The binder covers a patch of the Tail terminator protein where several strands meet neighbouring loops. Exposed hydrophobic side chains lie there among charged ones, many of them arginines. The starting design is a 78-residue minibinder that faces this patch with its first and second helices.

Target sequence: MAGLPPSVIAAQEFSPIEDLLLAALAYYLPDVKAGTLIMMAQTFPFIHLRRLDSYGVWAGDERFIDDAHMAIYAYAEDPDGDEDAGRLAEAVRASLMRARRARFGVPELGHFVGLTMTASPRRVPDWATATGPVQYADLPAGVWRYETRFDVTVRRPRQQP

Starting design: SVTIYKYLLKLLAINEKKYGLSDDDMWDFYDKHDDAYMEFNDAYVAASKKSPKAMAAVKKKLEKYLAKEFKKLVKKLQ

In silico complex, binder last:
């Protein structure tokens, strides 16, 4: 349950883009866990959404459009972890392409109006070689991950009076 | 990233100010043409793989489309 005070919750106008992405993944890949955080006891396979930046949502009209550059990680564990993570990454790519073609949406979250792959699925090392924001702790031994990147554009839901 | 939506938002703001449209009118307008915007964005992304000239052509088509549709809206509101 949310641990935030009512005034913070009342001030929220829109859900983050990650919520719509999680909804789409739950729809197309319902038996794979997805989230925005990797937990200490994380089970696999797993899909991890990470926002890389926002392409200037605040530079334009906030009523209608939100956008983000997203990294989407697919994780799987041995004995076939590398192969399985790669297959999961391709399934994520295919599922998001289906969501784009279907103009997937949820009334309270909005709908996709743009989903453009900016980096094809590729294997990423177990440990982060990050410049800038540090990624989470090193993956457990025998866990593999693949990264796909998307520019995501969402039509915001119309606010109720 | 490659998107028509920044340009779209500029055009919407220009027309909102030009015609003094209400927030509800702008939302109604946006909802009515939502499919068209997505088609323009698809065309713009495709054009980005060809040339800046092709991209500019898509922007011009969007501008003309919006100009026509906003005039229709204003006439209806009179």
């Amino acid at each position: 349950m949310a641990g935030l005070p009512p005034s913070v919750i009342a001030a929220q106008e829109f859900s983050p883009i990650e919520d719509l992405l999680l909804a789409a993944l739950a729809y197309y890949l319902p038996d794979v866990k997805a989230g925005t955080l990797i937990m200490m006891a994380q089970t696999f396979p797993f899909i991890h959404l990470r926002r890389l930046d926002s392409y200037g949502v605040w530079a334009g009209d906030e009523r209608f459009i939100d956008d983000a550059h997203m990294a989407i990680y697919a994780y799987a564990e041995d004995p076939d972890g590398d192969e399985d993570a790669g297959r999961l990454a391709e399934a994520v790519r295919a599922s998001l392409m289906r969501a784009r073609r279907a103009r997937f949406g949820v009334p309270e979250l909005g709908h996709f109006v743009g989903l453009t792959m900016t980096a094809s699925p590729r294997r990423v090392p177990d440990w982060a070689t990050a410049t800038g924001p540090v990624q989470y702790a090193d993956l457990p031994a025998g866990v593999w991950r693949y990264e796909t990147r998307f520019d995501v554009t969402v039509r915001r839901p119309r606010q109720q009076p | 990233s490659v998107t028509i939506y920044k340009y779209l938002l500029k055009l919407l703001a220009i027309n909102e100010k030009k015609y003094g449209l209400s927030d509800d009118d702008m939302w109604d307008f946006y909802d009515k043409h939502d499919d068209a915007y997505m088609e323009f964005n698809d065309a713009y992304v495709a054009a980005s793989k060809k040339s800046p000239k092709a991209m500019a052509a898509v922007k011009k088509k969007l501008e003309k489309y919006l100009a026509k549709e906003f005039k229709k809206l204003v006439k209806k509101l009179q």

All structures and outcomes here are computed predictions, untested by experiment. Mutations always refer to the binder, and each variant is built on and compared with the working design, the highest-ranked one up to that point.

In the starting model, Y5, L9 and L12 of helix 1 cover a hydrophobic area formed by target F64, I65, V113 and T153. Helix 2 sets W27 and Y30 against target F64 and R155, and its aspartates pair with target R63, R103, R155 and R158.

## Variant 1

D24Q+Y30I+D34Y ranks about level with the starting design and is not kept. Q24 replaces a salt bridge to target R158 with a hydrogen bond, and I30 touches target F64 but no longer R155. Y34 gives up the links of D34 to target H111 and R155, instead lying against V113 and R155 and hydrogen bonding to the F64 backbone. Gains and losses may cancel.

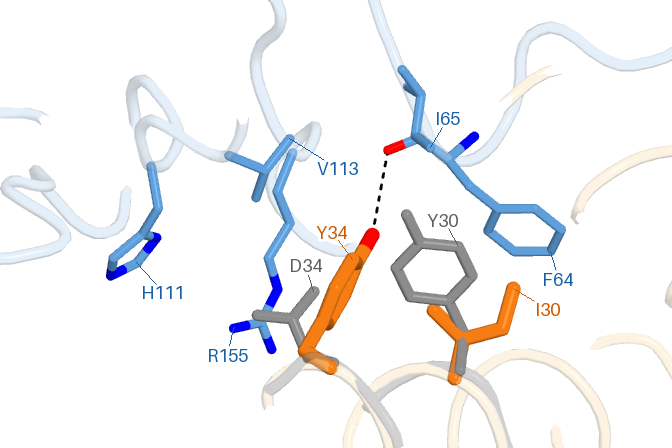
D34Y and Y30I near target F64, V113 and R155, with old side chains in gray, new ones in orange and target residues in blue. Throughout, dashed lines are the polar contacts of just the one model drawn; the description keeps to bonds found in a majority of the models.

## Variant 2

W27E leaves the ranking essentially unchanged and is set aside. The helix 2 tryptophan rests against target R63, F64, R155 and R158. Glutamate retains contact with F64 and R158 and adds a salt bridge to the latter, which may compensate for the lost ring.

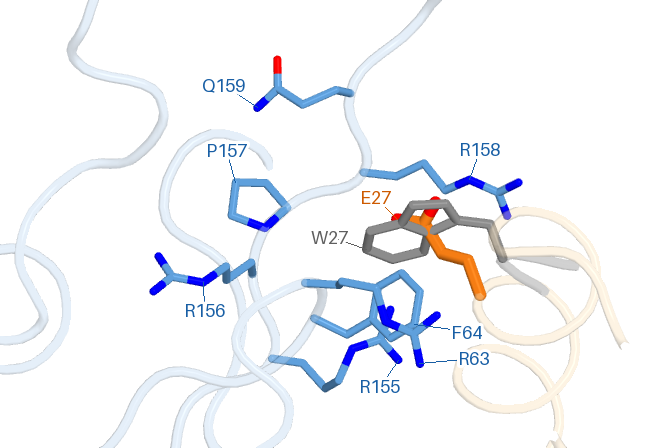
W27E beside target R63, F64, R155 and R158.

## Variant 3

L9T+D24I+D28S is a poorer predicted binder. In helix 1, T9 keeps contact with target I65 but trades F64 for D61. In helix 2, both mutated aspartates lose their salt bridges to target R158: I24 only grazes it, and S28 offers a hydrogen bond. Removing this much negative charge beside an arginine is a plausible cause, although no mutation is isolated.

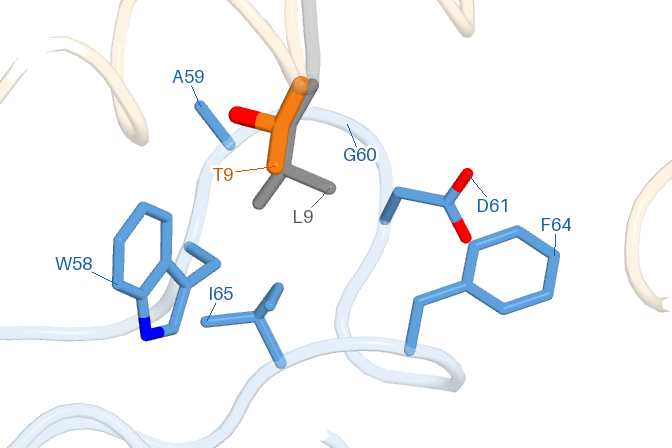
L9T near target D61, F64 and I65.

## Variant 4

K6M makes no appreciable difference and is not retained. K6, in helix 1, has no persistent partner on the target, and methionine only brushes target A59, apparently too little contact to matter.

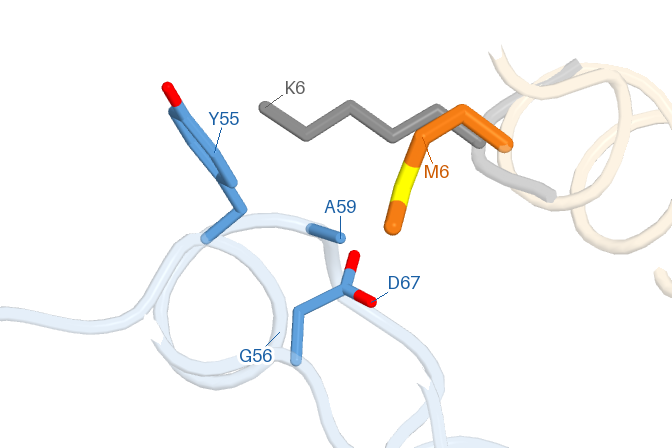
K6M near target A59.

## Variant 5

With Y5F the ranking holds steady, so the working design keeps tyrosine. Phenylalanine still covers target I65 and V113 but loses T153. In this background the ring seems to do most of the work, with little need for the hydroxyl.

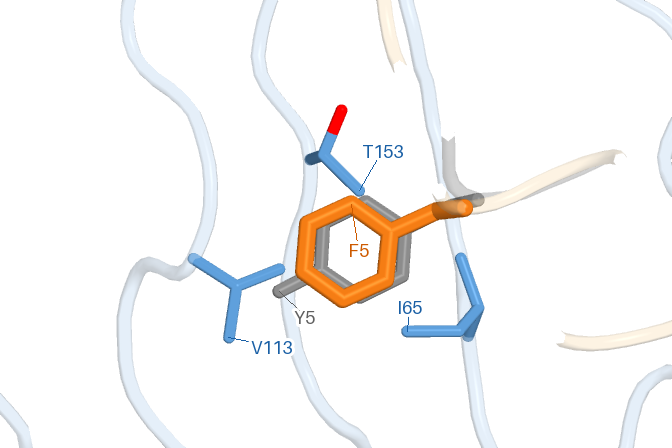
Y5F with target I65, V113 and T153.

## Variant 6

D31Y ranks worse. The aspartate in helix 2 forms salt bridges with target R155 and R158. Tyrosine lies along the same arginines and hydrogen bonds to the target backbone at R156 and R158, but carries no charge. This basic site appears to value a carboxylate above added contact surface.

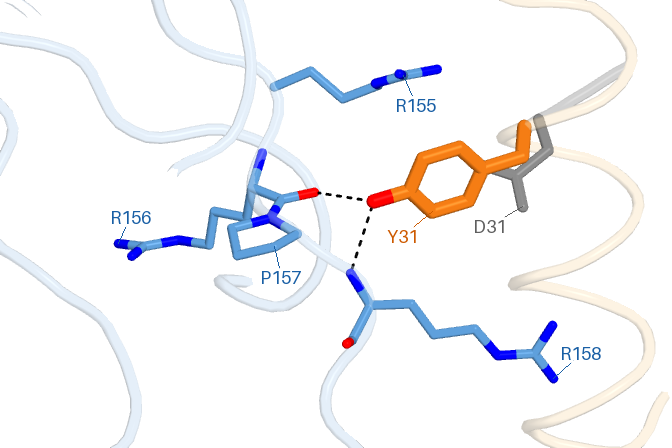
D31Y beside target R155, R156 and R158.

## Variant 7

Y5I+L12V+D24H also gives a poorer predicted binder. I5 hardly reaches target V113 and T153 and loses I65, while V12 and the unchanged L9 both lose target F64. H24 makes only glancing contact with target R158 in place of a salt bridge. Thinner hydrophobic coverage by helix 1 may be responsible, but the effects cannot be separated.

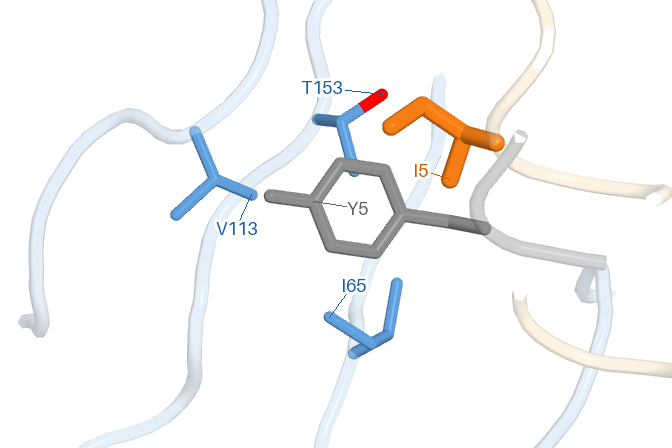
Y5I with target I65, V113 and T153.

## Variant 8

Y30F+D31H+D35H ranks worse than the working design. F30 preserves the tyrosine's contacts with target F64 and R155. H31 hydrogen bonds to target R155 but loses the salt bridges of D31, and H35 has no stable contact where D35 paired with target R103. Lost charge pairing is the likely explanation, in line with D31Y.

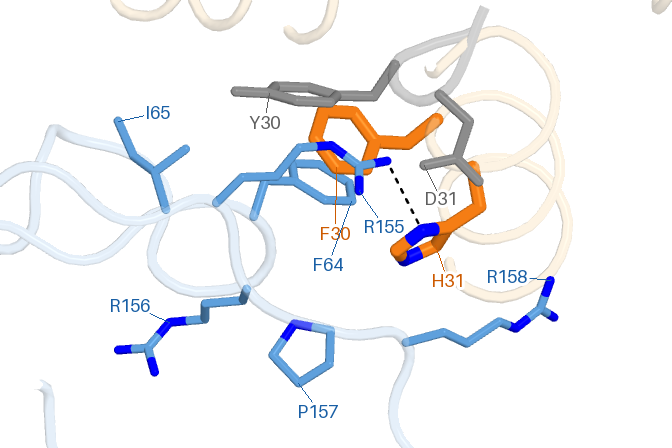
D31H and Y30F near target F64, R155 and R158.

## Variant 9

D34E ranks better and becomes the working design. Glutamate keeps the hydrogen bond to target H111 and the salt bridge to R155. Its extra methylene lets it rest against target H111 and V113, and in this model it also reaches R103. Binder Y5 gains a hydrogen bond to the target V113 backbone. The longer acid seems to suit a site where charged partners flank a hydrophobic one.

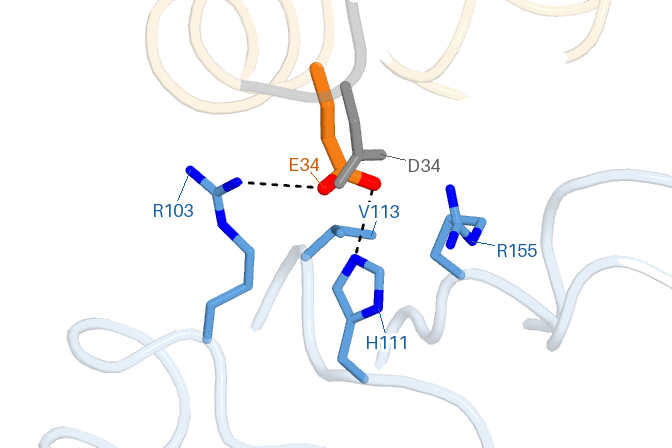
D34E among target R103, H111, V113 and R155.

## Variant 10

L9A+D24S+H33N is a better predicted binder, and all three mutations are carried forward. L9 touches target W58, F64 and I65 in the preceding model, whereas A9 sits against G60 and D61. S24 forfeits the salt bridge to target R158, and position 33 of helix 2 stays off the interface. A smaller residue 9 may fit the target loop more easily, but the contacts do not clearly explain the gain. The result does suggest that the charge of D24 is dispensable.

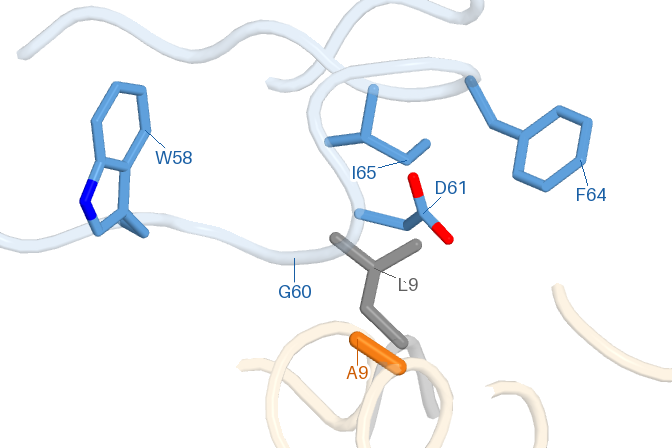
L9A beside target W58, G60, D61, F64 and I65.

## Variant 11

E34I ranks far worse. Isoleucine retains only the contact with target V113, losing the hydrogen bond to H111 and the salt bridge to R155. Hydrophobic contact alone appears insufficient here. The uncharged Y34, tolerated alongside other mutations in variant 1, still touched R155 and made a hydrogen bond.

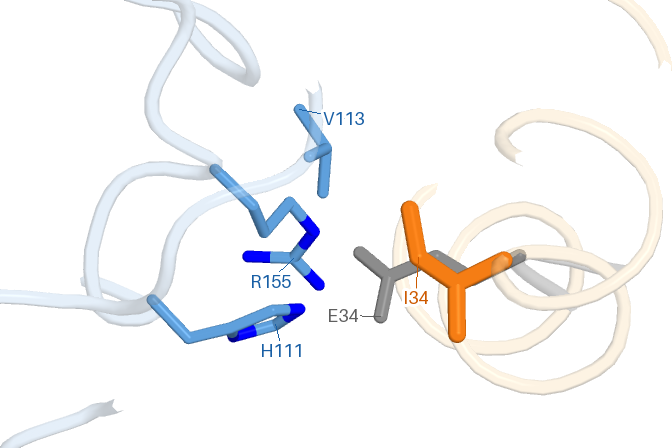
E34I with target H111, V113 and R155.

## Variant 12

Y5L+E16K+D28Y is a far poorer predicted binder. The model cannot place it reliably, so its new contacts are unknown. The mutations remove the ring over target I65, V113 and T153, along with the salt bridges from E16 to target R63 and from D28 to R158. K16 may also repel R63, but the individual contributions are unresolved.

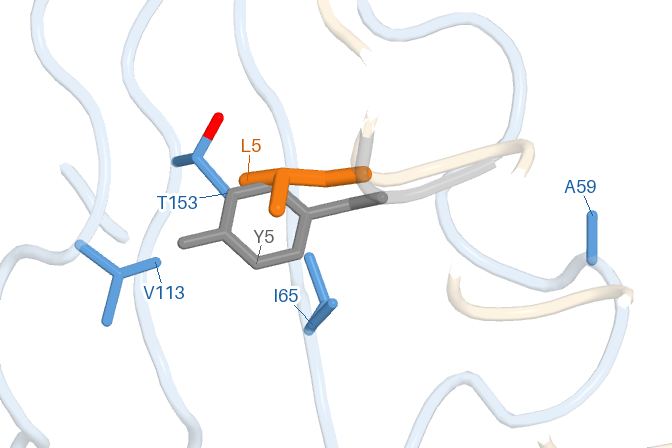
Y5L near target I65, V113 and T153.

## Variant 13

Y5Q+E16V+E34L likewise ranks far worse, with its position on the target uncertain. It gives up the aromatic ring at 5, the acid facing target R63 and the glutamate engaging H111 and R155. Judging by E34I, the last change could be enough, though the others may contribute.

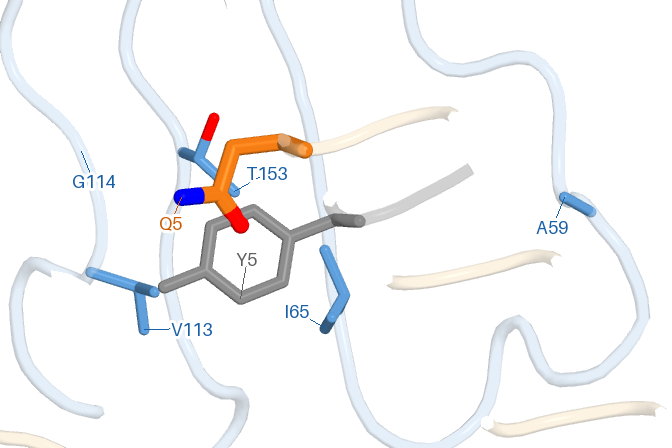
Y5Q near target I65, V113 and T153.

## Variant 14

K6E ranks about the same and is not adopted. The lysine skims the target loop from V57 to G60, and the glutamate forms a backbone-to-backbone hydrogen bond with target A59. That bond needs no particular side chain, consistent with the indifference to methionine here.

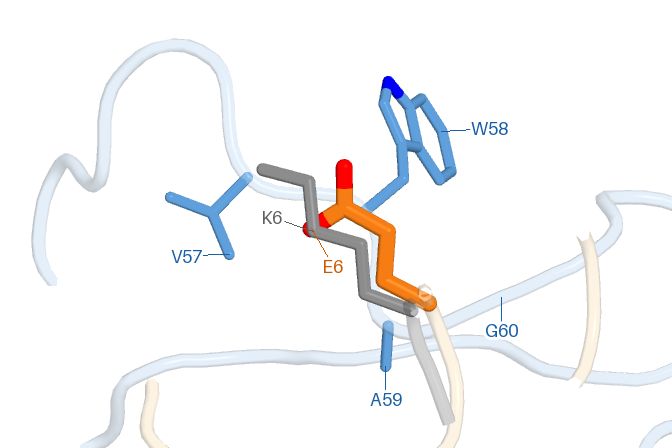
K6E beside target V57, W58, A59 and G60.

## Variant 15

W27Y yields a better predicted binder and joins the working design. Tyrosine maintains the contacts with target R63, F64 and R158 but drops R155, while binder S1 regains a hydrogen bond to target D151. The smaller, more polar ring may sit more comfortably among the arginines, although the contacts alone do not account for the improvement.

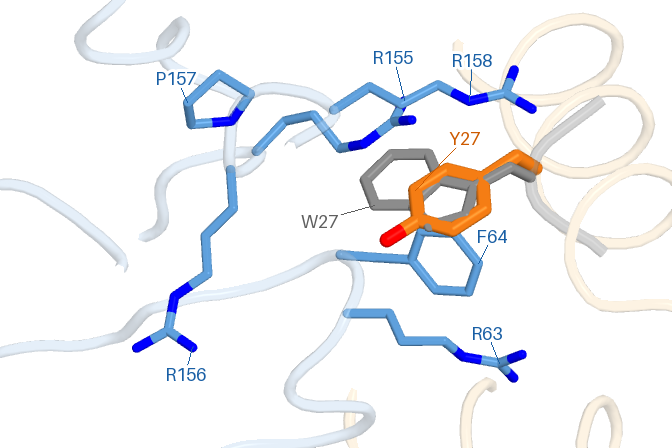
W27Y among target R63, F64, R155 and R158.

## Variant 16

A36G has no clear effect on the ranking, and alanine stays. Neither residue at this helix 2 position engages the target. Glycine generally destabilizes helices, but no such cost is evident here.

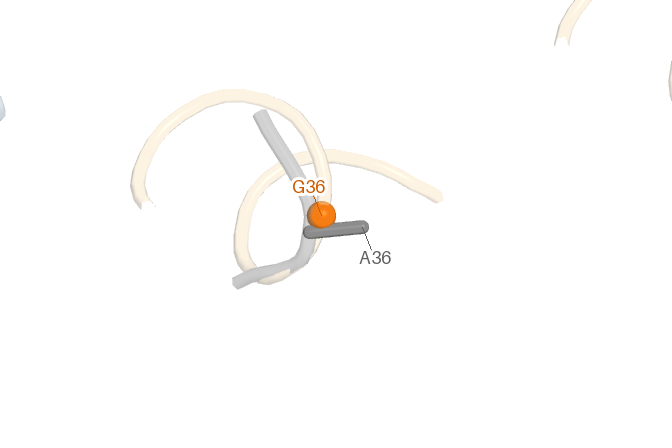
A36G, with no target residue close enough to be drawn.

## Variant 17

N15H+K32E+Y37F ranks on a par with the working design and is left out. Position 15 in helix 1 and positions 32 and 37 in helix 2 lack lasting target contacts before and after mutation. An added acid seems to bring little when it has no arginine partner.

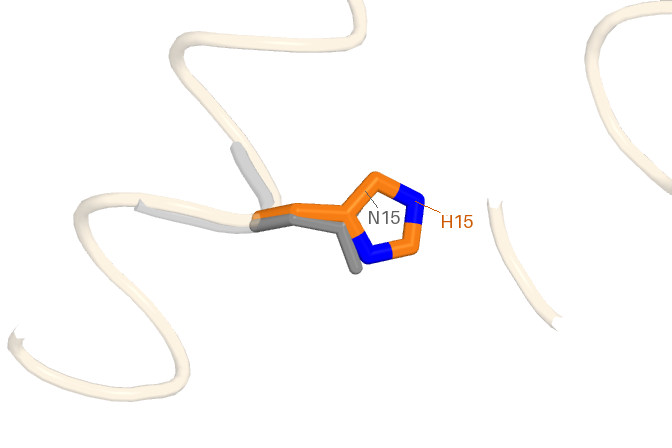
N15H, with no target residue close enough to be drawn.

## Variant 18

A9E ranks worse, so alanine remains. A9 nestles against target G60 and D61. Glutamate loses G60 and hydrogen bonds to the D61 backbone, but brings a larger, negatively charged side chain up to an aspartate. Repulsion or crowding probably outweighs the new bond.

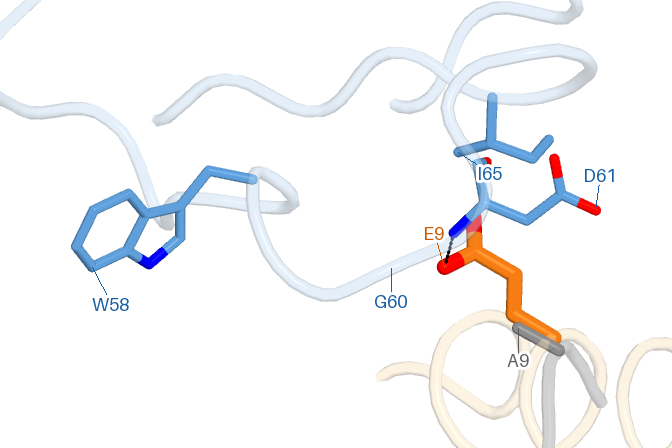
A9E beside target G60 and D61.

## Final design

The best design overall is variant 15, which carries L9A+D24S+W27Y+H33N+D34E. It ranks far better than the starting design, and its interface is predicted with confidence.

Final sequence: SVTIYKYLAKLLAINEKKYGLSDSDMYDFYDKNEDAYMEFNDAYVAASKKSPKAMAAVKKKLEKYLAKEFKKLVKKLQ

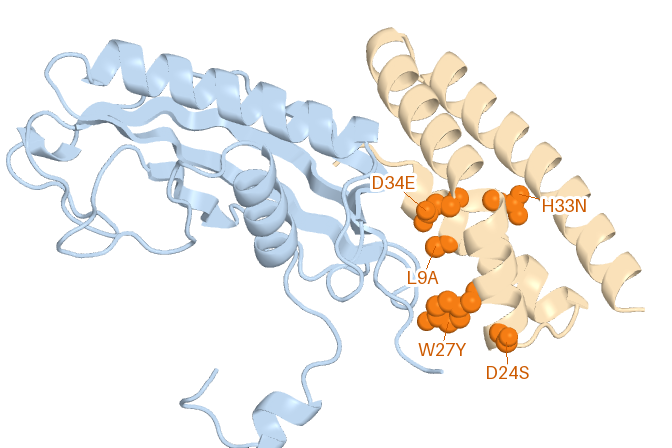
The whole final complex, with the target in pale blue, the binder in pale orange and side chains that differ from the start as orange spheres.

## What the target favors

The predictions favor acids placed directly against the target's arginines. The clearest cases are binder E34, which engages target H111, V113 and R155, and binder D31, which pairs with R155. Glutamate is preferred to aspartate at 34, while isoleucine at 34 and tyrosine at 31 are best avoided. The final model also pairs binder E16 and D23 with target R63, D28 with R158, D35 with R103 and D42 with R100. None of these is tested alone, but every variant that removes the acid at 16, 28 or 35 ranks worse.

Aromatic rings supply much of the remaining interface. Binder position 5 accepts tyrosine or phenylalanine over target I65 and V113, whereas non-aromatic replacements, tried only in combinations, all rank worse. Tyrosine is favored over tryptophan at 27, where it joins binder Y30 against target F64, and binder M38 adds contact with target R103 and V113. At binder position 9, beside target G60 and D61, the predictions favor a small, uncharged residue and disfavor glutamate. Binder position 24 can do without its acid, and the changes tried at 6, 15, 32, 36 and 37 offer no predicted gain.